# Reading a nanobody interface on an anti-sigma factor antagonist, one mutation at a time

The target is an anti-sigma factor antagonist from Chloroflexota, possibly a single domain of it: MIEIDVKQEDKVTIVELHGRLDSEGARKVRDELMPVAEAGSRVLLDMSDVDYMSSAGLRVLVMFYRKVDATAGAIVMTGLNQRIRDVMEMTGFLDFFSTSETREEALQALKS

The binder is a nanobody (VHH), which starts as: EVQLVESGGGLVQAGGSLRLSCVASGITSSSYYMAWYRQPPGNERDWVATIRGDKTYYADSVKGRFTVSRDNAKNTLYLQMNSLEPEDTATYYCWDLYTLIWGQGTLVTVSS

Structure prediction before any mutation:
């Protein structure tokens, strides 16, 4: 359904999501990424291989972002395709997130 | 302690109107990034409307019929629902994006 890959590059934790961020995917993201959110991590969230996002998926991204921010971490989202970006814009949630066009830009923002 | 309490639900005939309220305690006006969701019987919670500052956003299914607004003096979020249809039958929840708190919900039943 959704696959989650987590790896470390220098001081940045890279989280790659693959597949569908639906209700089951949202639950998996919540359960598997909470340790990353609570560690005060500097997070690059790569959404380039996410092809669907439900209302529950959007809510879990809000939760993840808020939790990282609450621990004085940092998070930048990258790789949004137009379909996913349109959902975020239409709901008014896009302004809630820090985003970048490319993975390299996100890494630069997180290394400063 | 942060709390959200919804009210104003009830039974209404198709074509009718209701105004829902969500009273917030423990939240300041500067943190008002809020949304209305609804959960039809046997279904997931679906996004209905968002308010952030002066900007409002609506699901396509409710555009032109529903209006979200806010009274900062009363710390209250409103959802004015007009031209109600049986498909609008659901429990309605307000959600604060900053604190991640949900209200307990208020039931709206729209009969044919």
């Amino acid at each position: 359904m959704i696959e989650i890959d987590v790896k470390q590059e220098d001081k940045v934790t890279i989280v790659e999501l693959h597949g569908r961020l639906d209700s089951e995917g949202a639950r998996k993201v919540r359960d598997e990424l909470m340790p990353v959110a609570e560690a005060g991590s500097r997070v690059l969230l790569d959404m380039s291989d996410v092809d669907y996002m439900s209302s529950a998926g959007l809510r879990v991204l809000v939760m993840f972002y808020r939790k990282v921010d609450a621990t004085a971490g940092a998070i930048v989202m990258t790789g949004l395709n137009q379909r996913i970006r349109d959902v975020m814009e239409m709901t008014g949630f896009l302004d809630f997130f820090s985003t970048s066009e490319t993975r390299e830009e996100a890494l630069q923002a997180l290394k400063s | 302690e942060v709390q959200l309490v919804e009210s104003g639900g009830g039974l209404v005939q198709a074509g009718g109107s209701l105004r829902l309220s969500c009273v917030a305690s423990g939240i300041t006006s500067s943190s008002y990034y809020m949304a209305w969701y609804r959960q039809p019987p046997g279904n997931e919670r679906d996004w209905v409307a968002t308010i952030r500052g002066d900007k409002t956003y609506y699901a396509d299914s409710v555009k032109g019929r529903f209006t979200v607004s806010r009274d900062n003096a009363k710390n209250t979020l409103y959802l004015q629902m007009n031209s109600l249809e049986p498909e609008d039958t659901a429990t309605y929840y307000c959600w604060d994006l900053y604190t991640l708190i949900w209200g307990q919900g208020t039931l709206v039943t729209v009969s044919s």

Both chains are numbered sequentially as shown, so the nanobody numbers follow no antibody scheme.

## The site

No laboratory measurement stands behind this account: the structures are modelled, and each effect is called from a structure prediction model's score for the interface.

In the starting model, the nanobody covers two neighboring stretches of the target. One is a helix that presents Arg59, Val62, Met63 and Arg66. The other runs from Thr91 through Gly92, which sits in a loop, to Phe93, Asp95 and Phe96. The surface is thus largely greasy, with charges around it.

Binder CDR3 supplies Trp95, Leu97, Tyr98 and Leu100, mostly against the first stretch and Phe93. CDR1 and CDR2 cover the second stretch with Tyr33, Thr50, Arg52 and Tyr57; Arg52 forms a salt bridge with target Asp95. Framework residues Tyr37, Arg45 and Trp102 meet Arg59, and Trp47 packs on Thr91.

## The CDR3 tip

Does binder Tyr98 need its hydroxyl? Its backbone hydrogen-bonds to target Arg66, and its side chain packs on the same residue. The first variant, Tyr98Phe, keeps the ring and drops the hydroxyl.

Prediction: a large loss, so the starting design remains the best. The model finds no dependable placement for Phe98. The lost polarity may matter, but no listed contact of the hydroxyl explains the result.

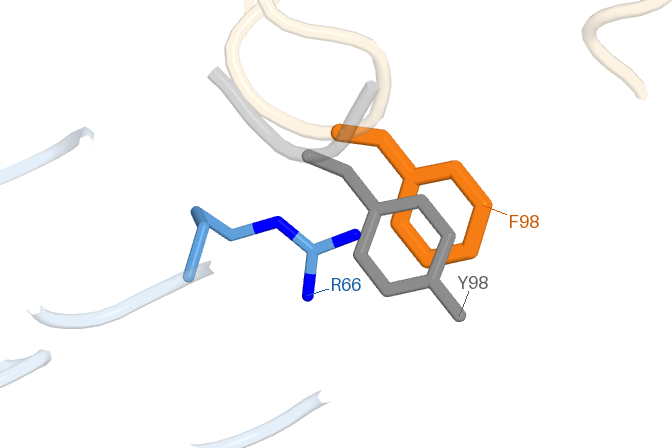
Tyr98Phe beside target Arg66, with the old side chain in gray, the new one in orange and the target residue in blue. Each close-up shows one of several predicted models, with close polar atoms joined by dashes; some don't hold up in repeat predictions, and the text doesn't count them.

What about a bigger aromatic at the same place? Tyr98Trp swaps the phenol for a bulkier indole, again beside target Arg66.

Prediction: binding is far weaker than for the starting design, which is kept. Trp98 has no reliable modelled position either. Its extra size is a possible cause.

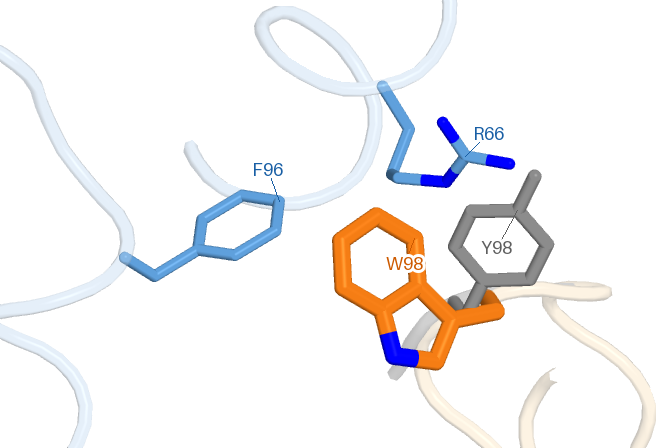
Tyr98Trp near target residues Arg66 and Phe96.

Next door, binder Leu97 packs on target Val62, Phe93 and Phe96. Can a longer, more flexible greasy side chain do that job? The variant is Leu97Met.

Prediction: the modelled interface improves, and Met97 is carried forward in the best design so far. It packs on the same three residues, so the contact list doesn't account for the gain. Methionine's flexibility may help it fit this greasy surface.

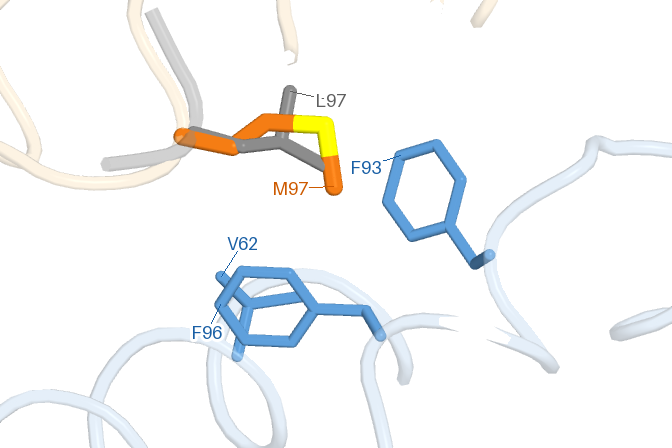
Leu97Met against target residues Val62, Phe93 and Phe96.

## CDR1 and CDR2 around Gly92

In the best design so far, the side chain of binder Tyr33 hydrogen-bonds to the backbone of target Gly92 and Phe96, and packs on Phe96. With acidic Asp95 nearby, would a positive charge suit this spot? The mutation is Tyr33Arg.

Prediction: strongly unfavorable, and Tyr33 stays. No trustworthy position emerges for Arg33. Arginine gives up the aromatic ring that faced Phe96, which may outweigh any attraction to Asp95.

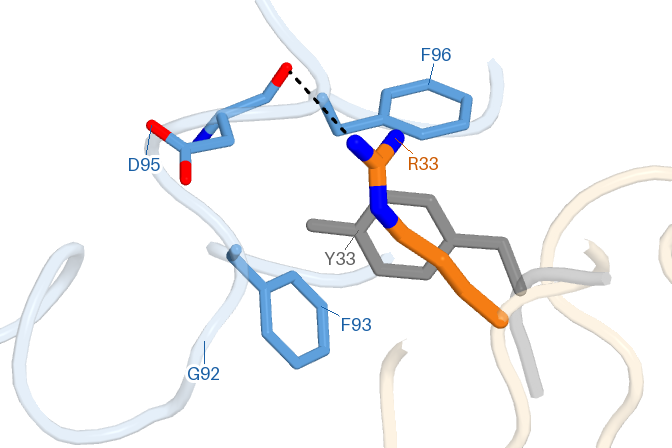
Tyr33Arg near target residues Gly92, Phe93, Asp95 and Phe96.

Binder Thr50, in CDR2, uses its side chain to hydrogen-bond to the backbone of target Thr91 while packing on Phe93. Could another small polar residue stand in? Thr50Asn tests that.

Prediction: a large loss relative to the best design so far, which is unchanged. The placement of Asn50 is uncertain. Asparagine can still hydrogen-bond, but it lacks threonine's methyl group, perhaps a poorer match for Phe93.

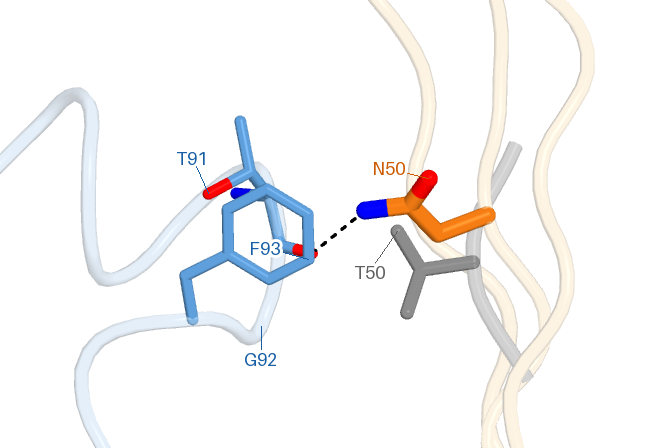
Thr50Asn near target residues Thr91, Gly92 and Phe93.

## The helix face under CDR3

Binder Leu100 packs on target Val62, Met63 and Arg66. Does leucine-to-methionine work here too? The variant is Leu100Met.

Prediction: the modelled interface deteriorates badly, and Leu100 is retained. Met100 keeps only Met63. Farther away, Tyr33 loses its bond to Gly92, while Trp47 and Thr50 lose their packing on Phe93; new packing by Tyr33 on Phe93, Trp47 on Met90 and Arg52 on Phe96 doesn't compensate. Methionine's different shape may fill this spot less well.

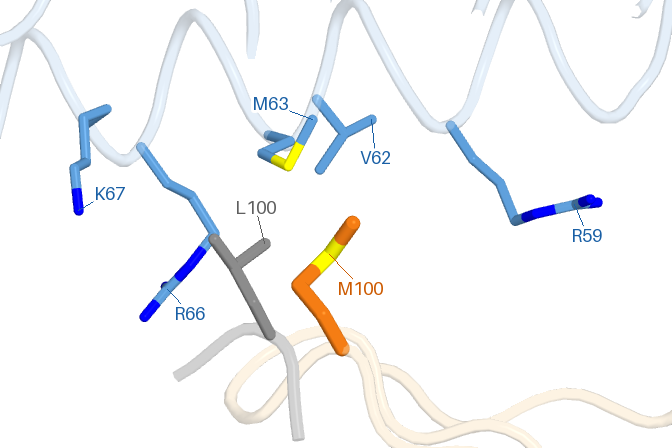
Leu100Met over target residues Arg59, Val62, Met63, Arg66 and Lys67.

Back at binder Tyr98, which now packs on target Phe96 as well as Arg66, how much does the large side chain contribute? Tyr98Ser keeps a hydroxyl but removes the ring.

Prediction: binding is much weaker, and the best design so far stands. Ser98 gets no firm placement. Serine is probably too small to replace the ring's packing.

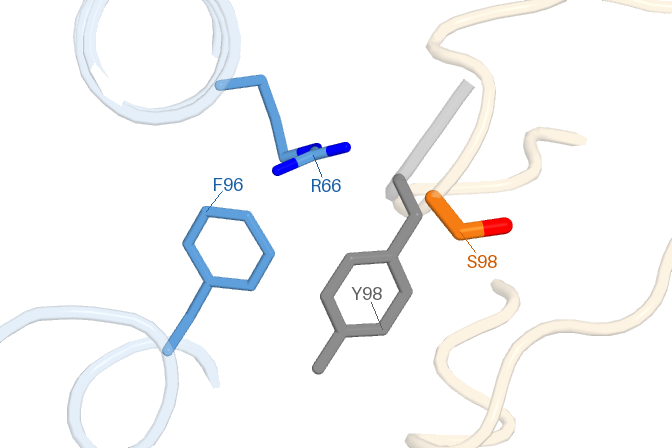
Tyr98Ser laid onto the earlier design's pose, near target residues Arg66 and Phe96.

Can the Leu100 position take a large aromatic instead? Leu100Trp puts an indole where leucine packs on target Val62, Met63 and Arg66.

Prediction: computed to be highly unfavorable, so leucine stays. The model can't place Trp100 with confidence. Bulk is the likeliest problem.

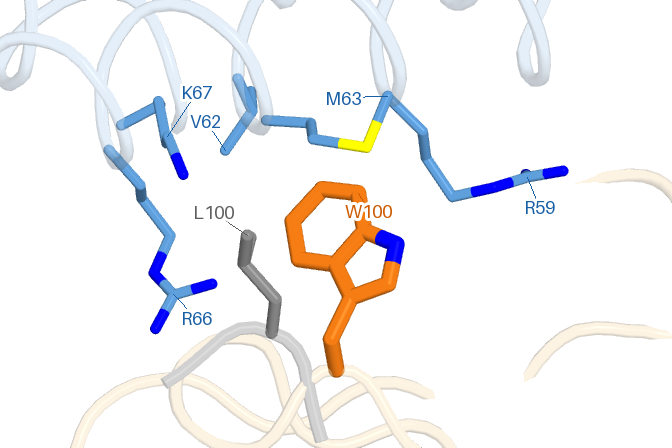
Leu100Trp over target residues Arg59, Val62, Met63, Arg66 and Lys67.

## The two tyrosines facing the Gly92 loop

Does binder Tyr33 need its ring, or would a small side chain with a hydroxyl do? Tyr33Thr replaces the residue that bonds to the backbone of target Gly92 and Phe96 and packs on Phe96.

Prediction: a plain loss, and Tyr33 remains. Thr33 makes no lasting contact with the target. Arg52 also loses its salt bridge with Asp95, Tyr98 its packing on Phe96, and Leu100 its packing on Val62. Threonine is probably too short to cover Phe96.

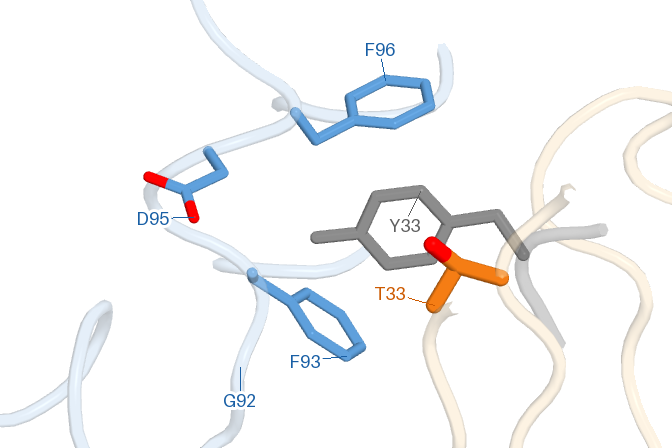
Tyr33Thr near target residues Gly92, Phe93, Asp95 and Phe96.

Binder Tyr57, in CDR2, packs on target Thr91 and Gly92, with acidic Glu89 and Asp95 in the neighborhood. Would a positive charge pay off here? The mutation is Tyr57Arg.

Prediction: far weaker binding than the best design so far, which is kept. Arg57 has no well-defined position. A flexible charged chain may be a poor substitute for a flat ring.

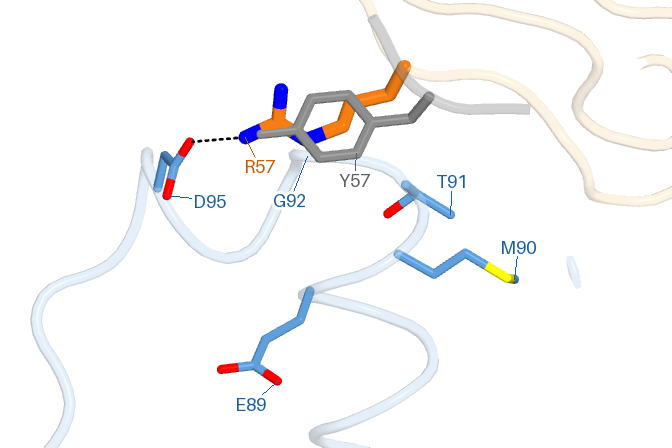
Tyr57Arg near target residues Glu89, Met90, Thr91, Gly92 and Asp95.

## Charge and packing across the paratope

Target Arg66 and Lys67 are basic. Could an acid at binder position 100 exploit them? Leu100Asp exchanges greasy packing on Val62, Met63 and Arg66 for a negative charge.

Prediction: a severe loss, with Leu100 kept. Asp100 isn't placed reliably. Burying a charge against Val62 and Met63 is likely to be costly.

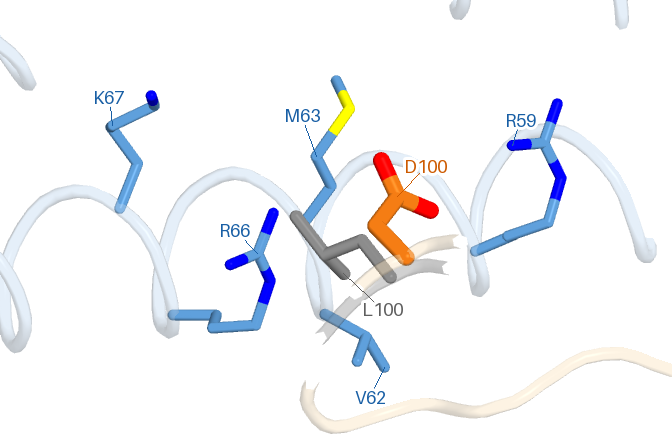
Leu100Asp near target residues Arg59, Val62, Met63, Arg66 and Lys67.

At binder position 33, what does a negative charge do? Tyr33Glu removes the ring from Phe96 and the side-chain bonds to the backbone of Gly92 and Phe96.

Prediction: the modelled interface is far worse, and the best design so far doesn't change. Glu33 has no settled location. Repulsion from Asp95 may add to the loss of the ring.

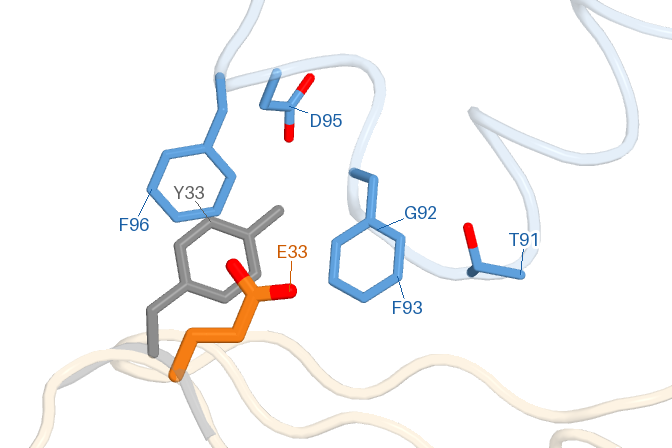
Tyr33Glu near target residues Thr91, Gly92, Phe93, Asp95 and Phe96.

An acid beside target Arg66 looks like a natural pairing. Does Tyr98Glu deliver it, in place of a tyrosine that packs on Arg66 and Phe96?

Prediction: unfavorable, though less drastically than the other changes tried so far at this position; Tyr98 stays. Glu98 retains the backbone hydrogen bond to Arg66 but gains no listed salt bridge, and the packing is gone. The lost ring is a plausible reason.

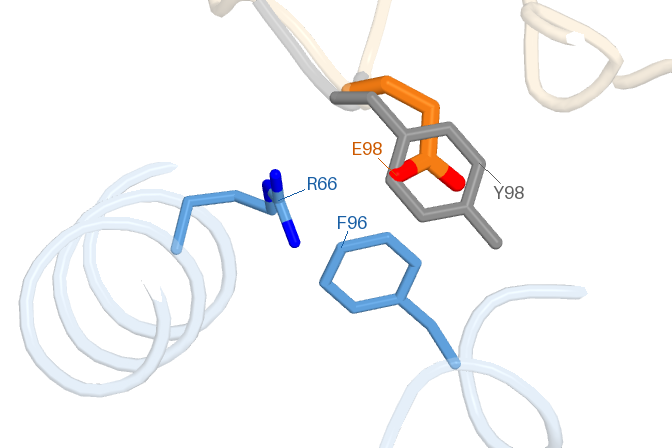
Tyr98Glu near target residues Arg66 and Phe96.

Can a residue matter without touching the target? Binder Lys55, in CDR2, has no steady contact. Lys55Val replaces its charge with a small greasy side chain.

Prediction: a large loss, so Lys55 is kept. Val55 touches nothing either, but its surroundings shift. Tyr33 trades its bond to Gly92 for one to the backbone of Thr91 and packs on Phe93, and Tyr32 packs on Phe96. Meanwhile Trp47 loses Phe93 and Thr50 its bond to Thr91. The effect thus seems indirect.

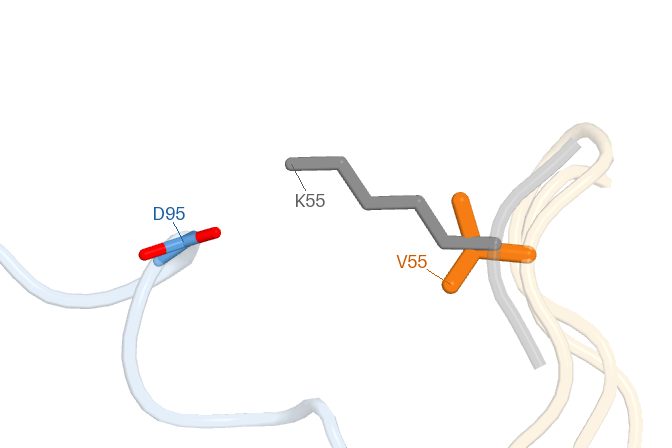
Lys55Val, with target Asp95 drawn.

Does Tyr98Trp fare differently now that Met97 is in place? Tyr98 again starts from its backbone bond to Arg66 and packing on Arg66 and Phe96.

Prediction: still far weaker. This time Trp98 is placed, and it reproduces every listed contact of Tyr98, so the contacts don't explain the loss. Tyr98 remains in the best design so far.

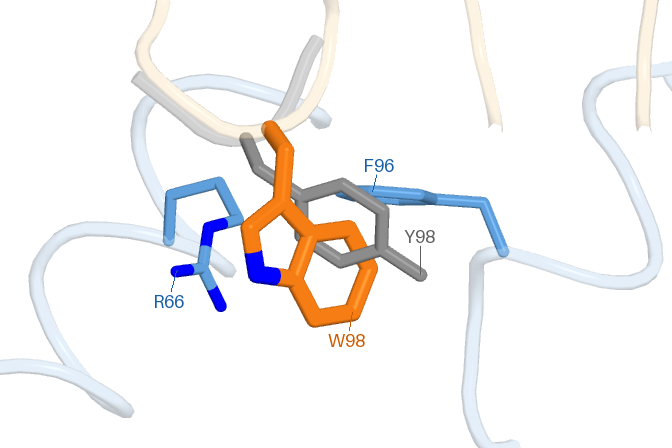
Tyr98Trp, with Met97 present, near target residues Arg66 and Phe96.

## Two hydroxyls beside the loop

What if binder Tyr33 keeps its ring and loses only the hydroxyl? Tyr33Phe gives up the side-chain bonds to the backbone of target Gly92 and Phe96.

Prediction: a gain, and Phe33 joins Met97 in the best design so far. Phe33 packs on Asp95 and Phe96, while Tyr98 no longer packs on Phe96. A purely greasy ring may suit Phe96 better than one carrying a polar group.

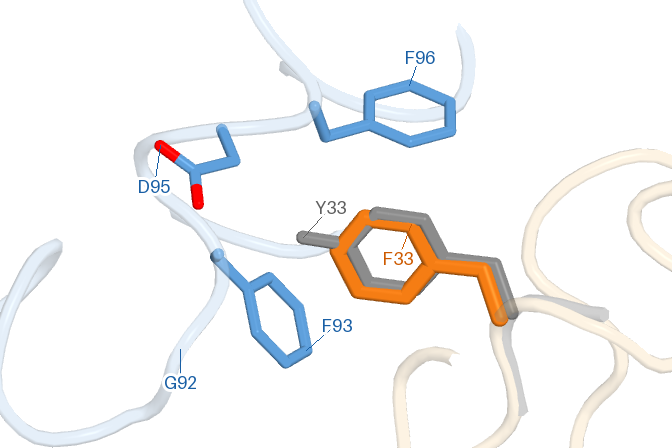
Tyr33Phe near target residues Gly92, Phe93, Asp95 and Phe96.

How much of binder Tyr57's ring is needed on target Thr91 and Gly92? Tyr57Ala cuts it back to a methyl group.

Prediction: a large loss, so Tyr57 is retained. Ala57 reaches only Thr91. Phe33 moves its packing from Phe96 to Phe93, Thr50 loses Phe93 and Trp95 loses Arg59, although Trp47 gains a backbone hydrogen bond to Ser55. The missing bulk probably leaves a gap.

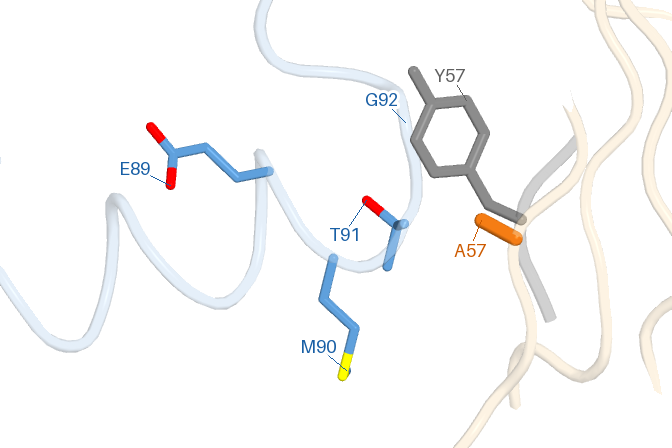
Tyr57Ala near target residues Glu89, Met90, Thr91 and Gly92.

And if only the hydroxyl of binder Tyr57 goes? Tyr57Phe leaves the ring to face Thr91 and Gly92.

Prediction: essentially no change, and Tyr57 is kept. Phe57 packs on the same two residues, which suggests that the ring matters more than the hydroxyl.

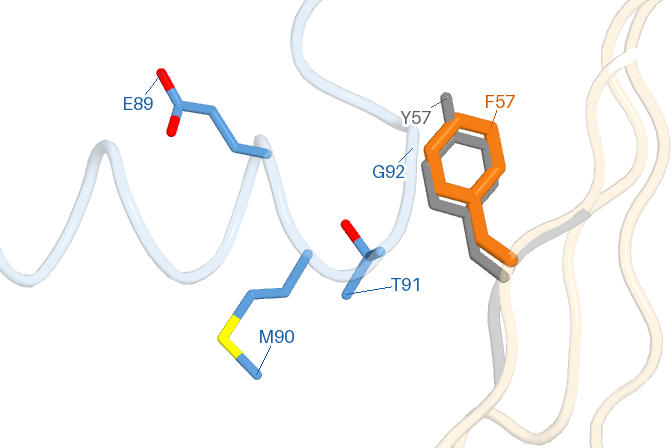
Tyr57Phe near target residues Glu89, Met90, Thr91 and Gly92.

The overall best design carries Leu97Met and Tyr33Phe, and its predicted interface is far stronger than the starting one: EVQLVESGGGLVQAGGSLRLSCVASGITSSSYFMAWYRQPPGNERDWVATIRGDKTYYADSVKGRFTVSRDNAKNTLYLQMNSLEPEDTATYYCWDMYTLIWGQGTLVTVSS

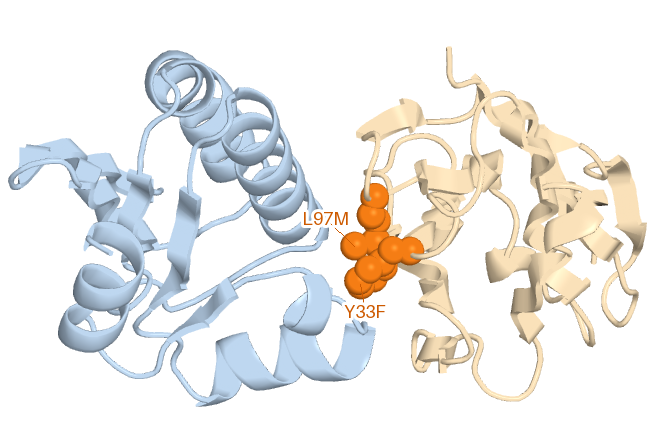
The whole final complex, with the target in pale blue, the binder in pale orange and the changed side chains as orange spheres.

## What this target wants from a binder

The predictions favor a greasy, closely fitted surface. Position 33 wants an aromatic ring against Phe96: phenylalanine beats tyrosine, while threonine and either charge lose. Position 57 wants a ring over Thr91 and Gly92, with or without a hydroxyl. Position 97 favors methionine over leucine against Val62, Phe93 and Phe96.

Other positions look less forgiving. Leucine is the best residue tried at 100, where methionine, tryptophan and aspartate all lose heavily. Tyrosine is the best at 98, where keeping the backbone bond to Arg66 isn't enough, for reasons the contacts leave partly open. Thr50 and Lys55 are each backed by a single unfavorable swap, so their lessons are narrower.

What to avoid is trading packing for charge: none of the charged replacements tried at 33, 57, 98 or 100 helps, even with an opposite charge nearby. The Arg52 salt bridge with Asp95 and the framework contacts with Arg59 persist in the final model, but no mutation tests them directly, so their worth remains an open question.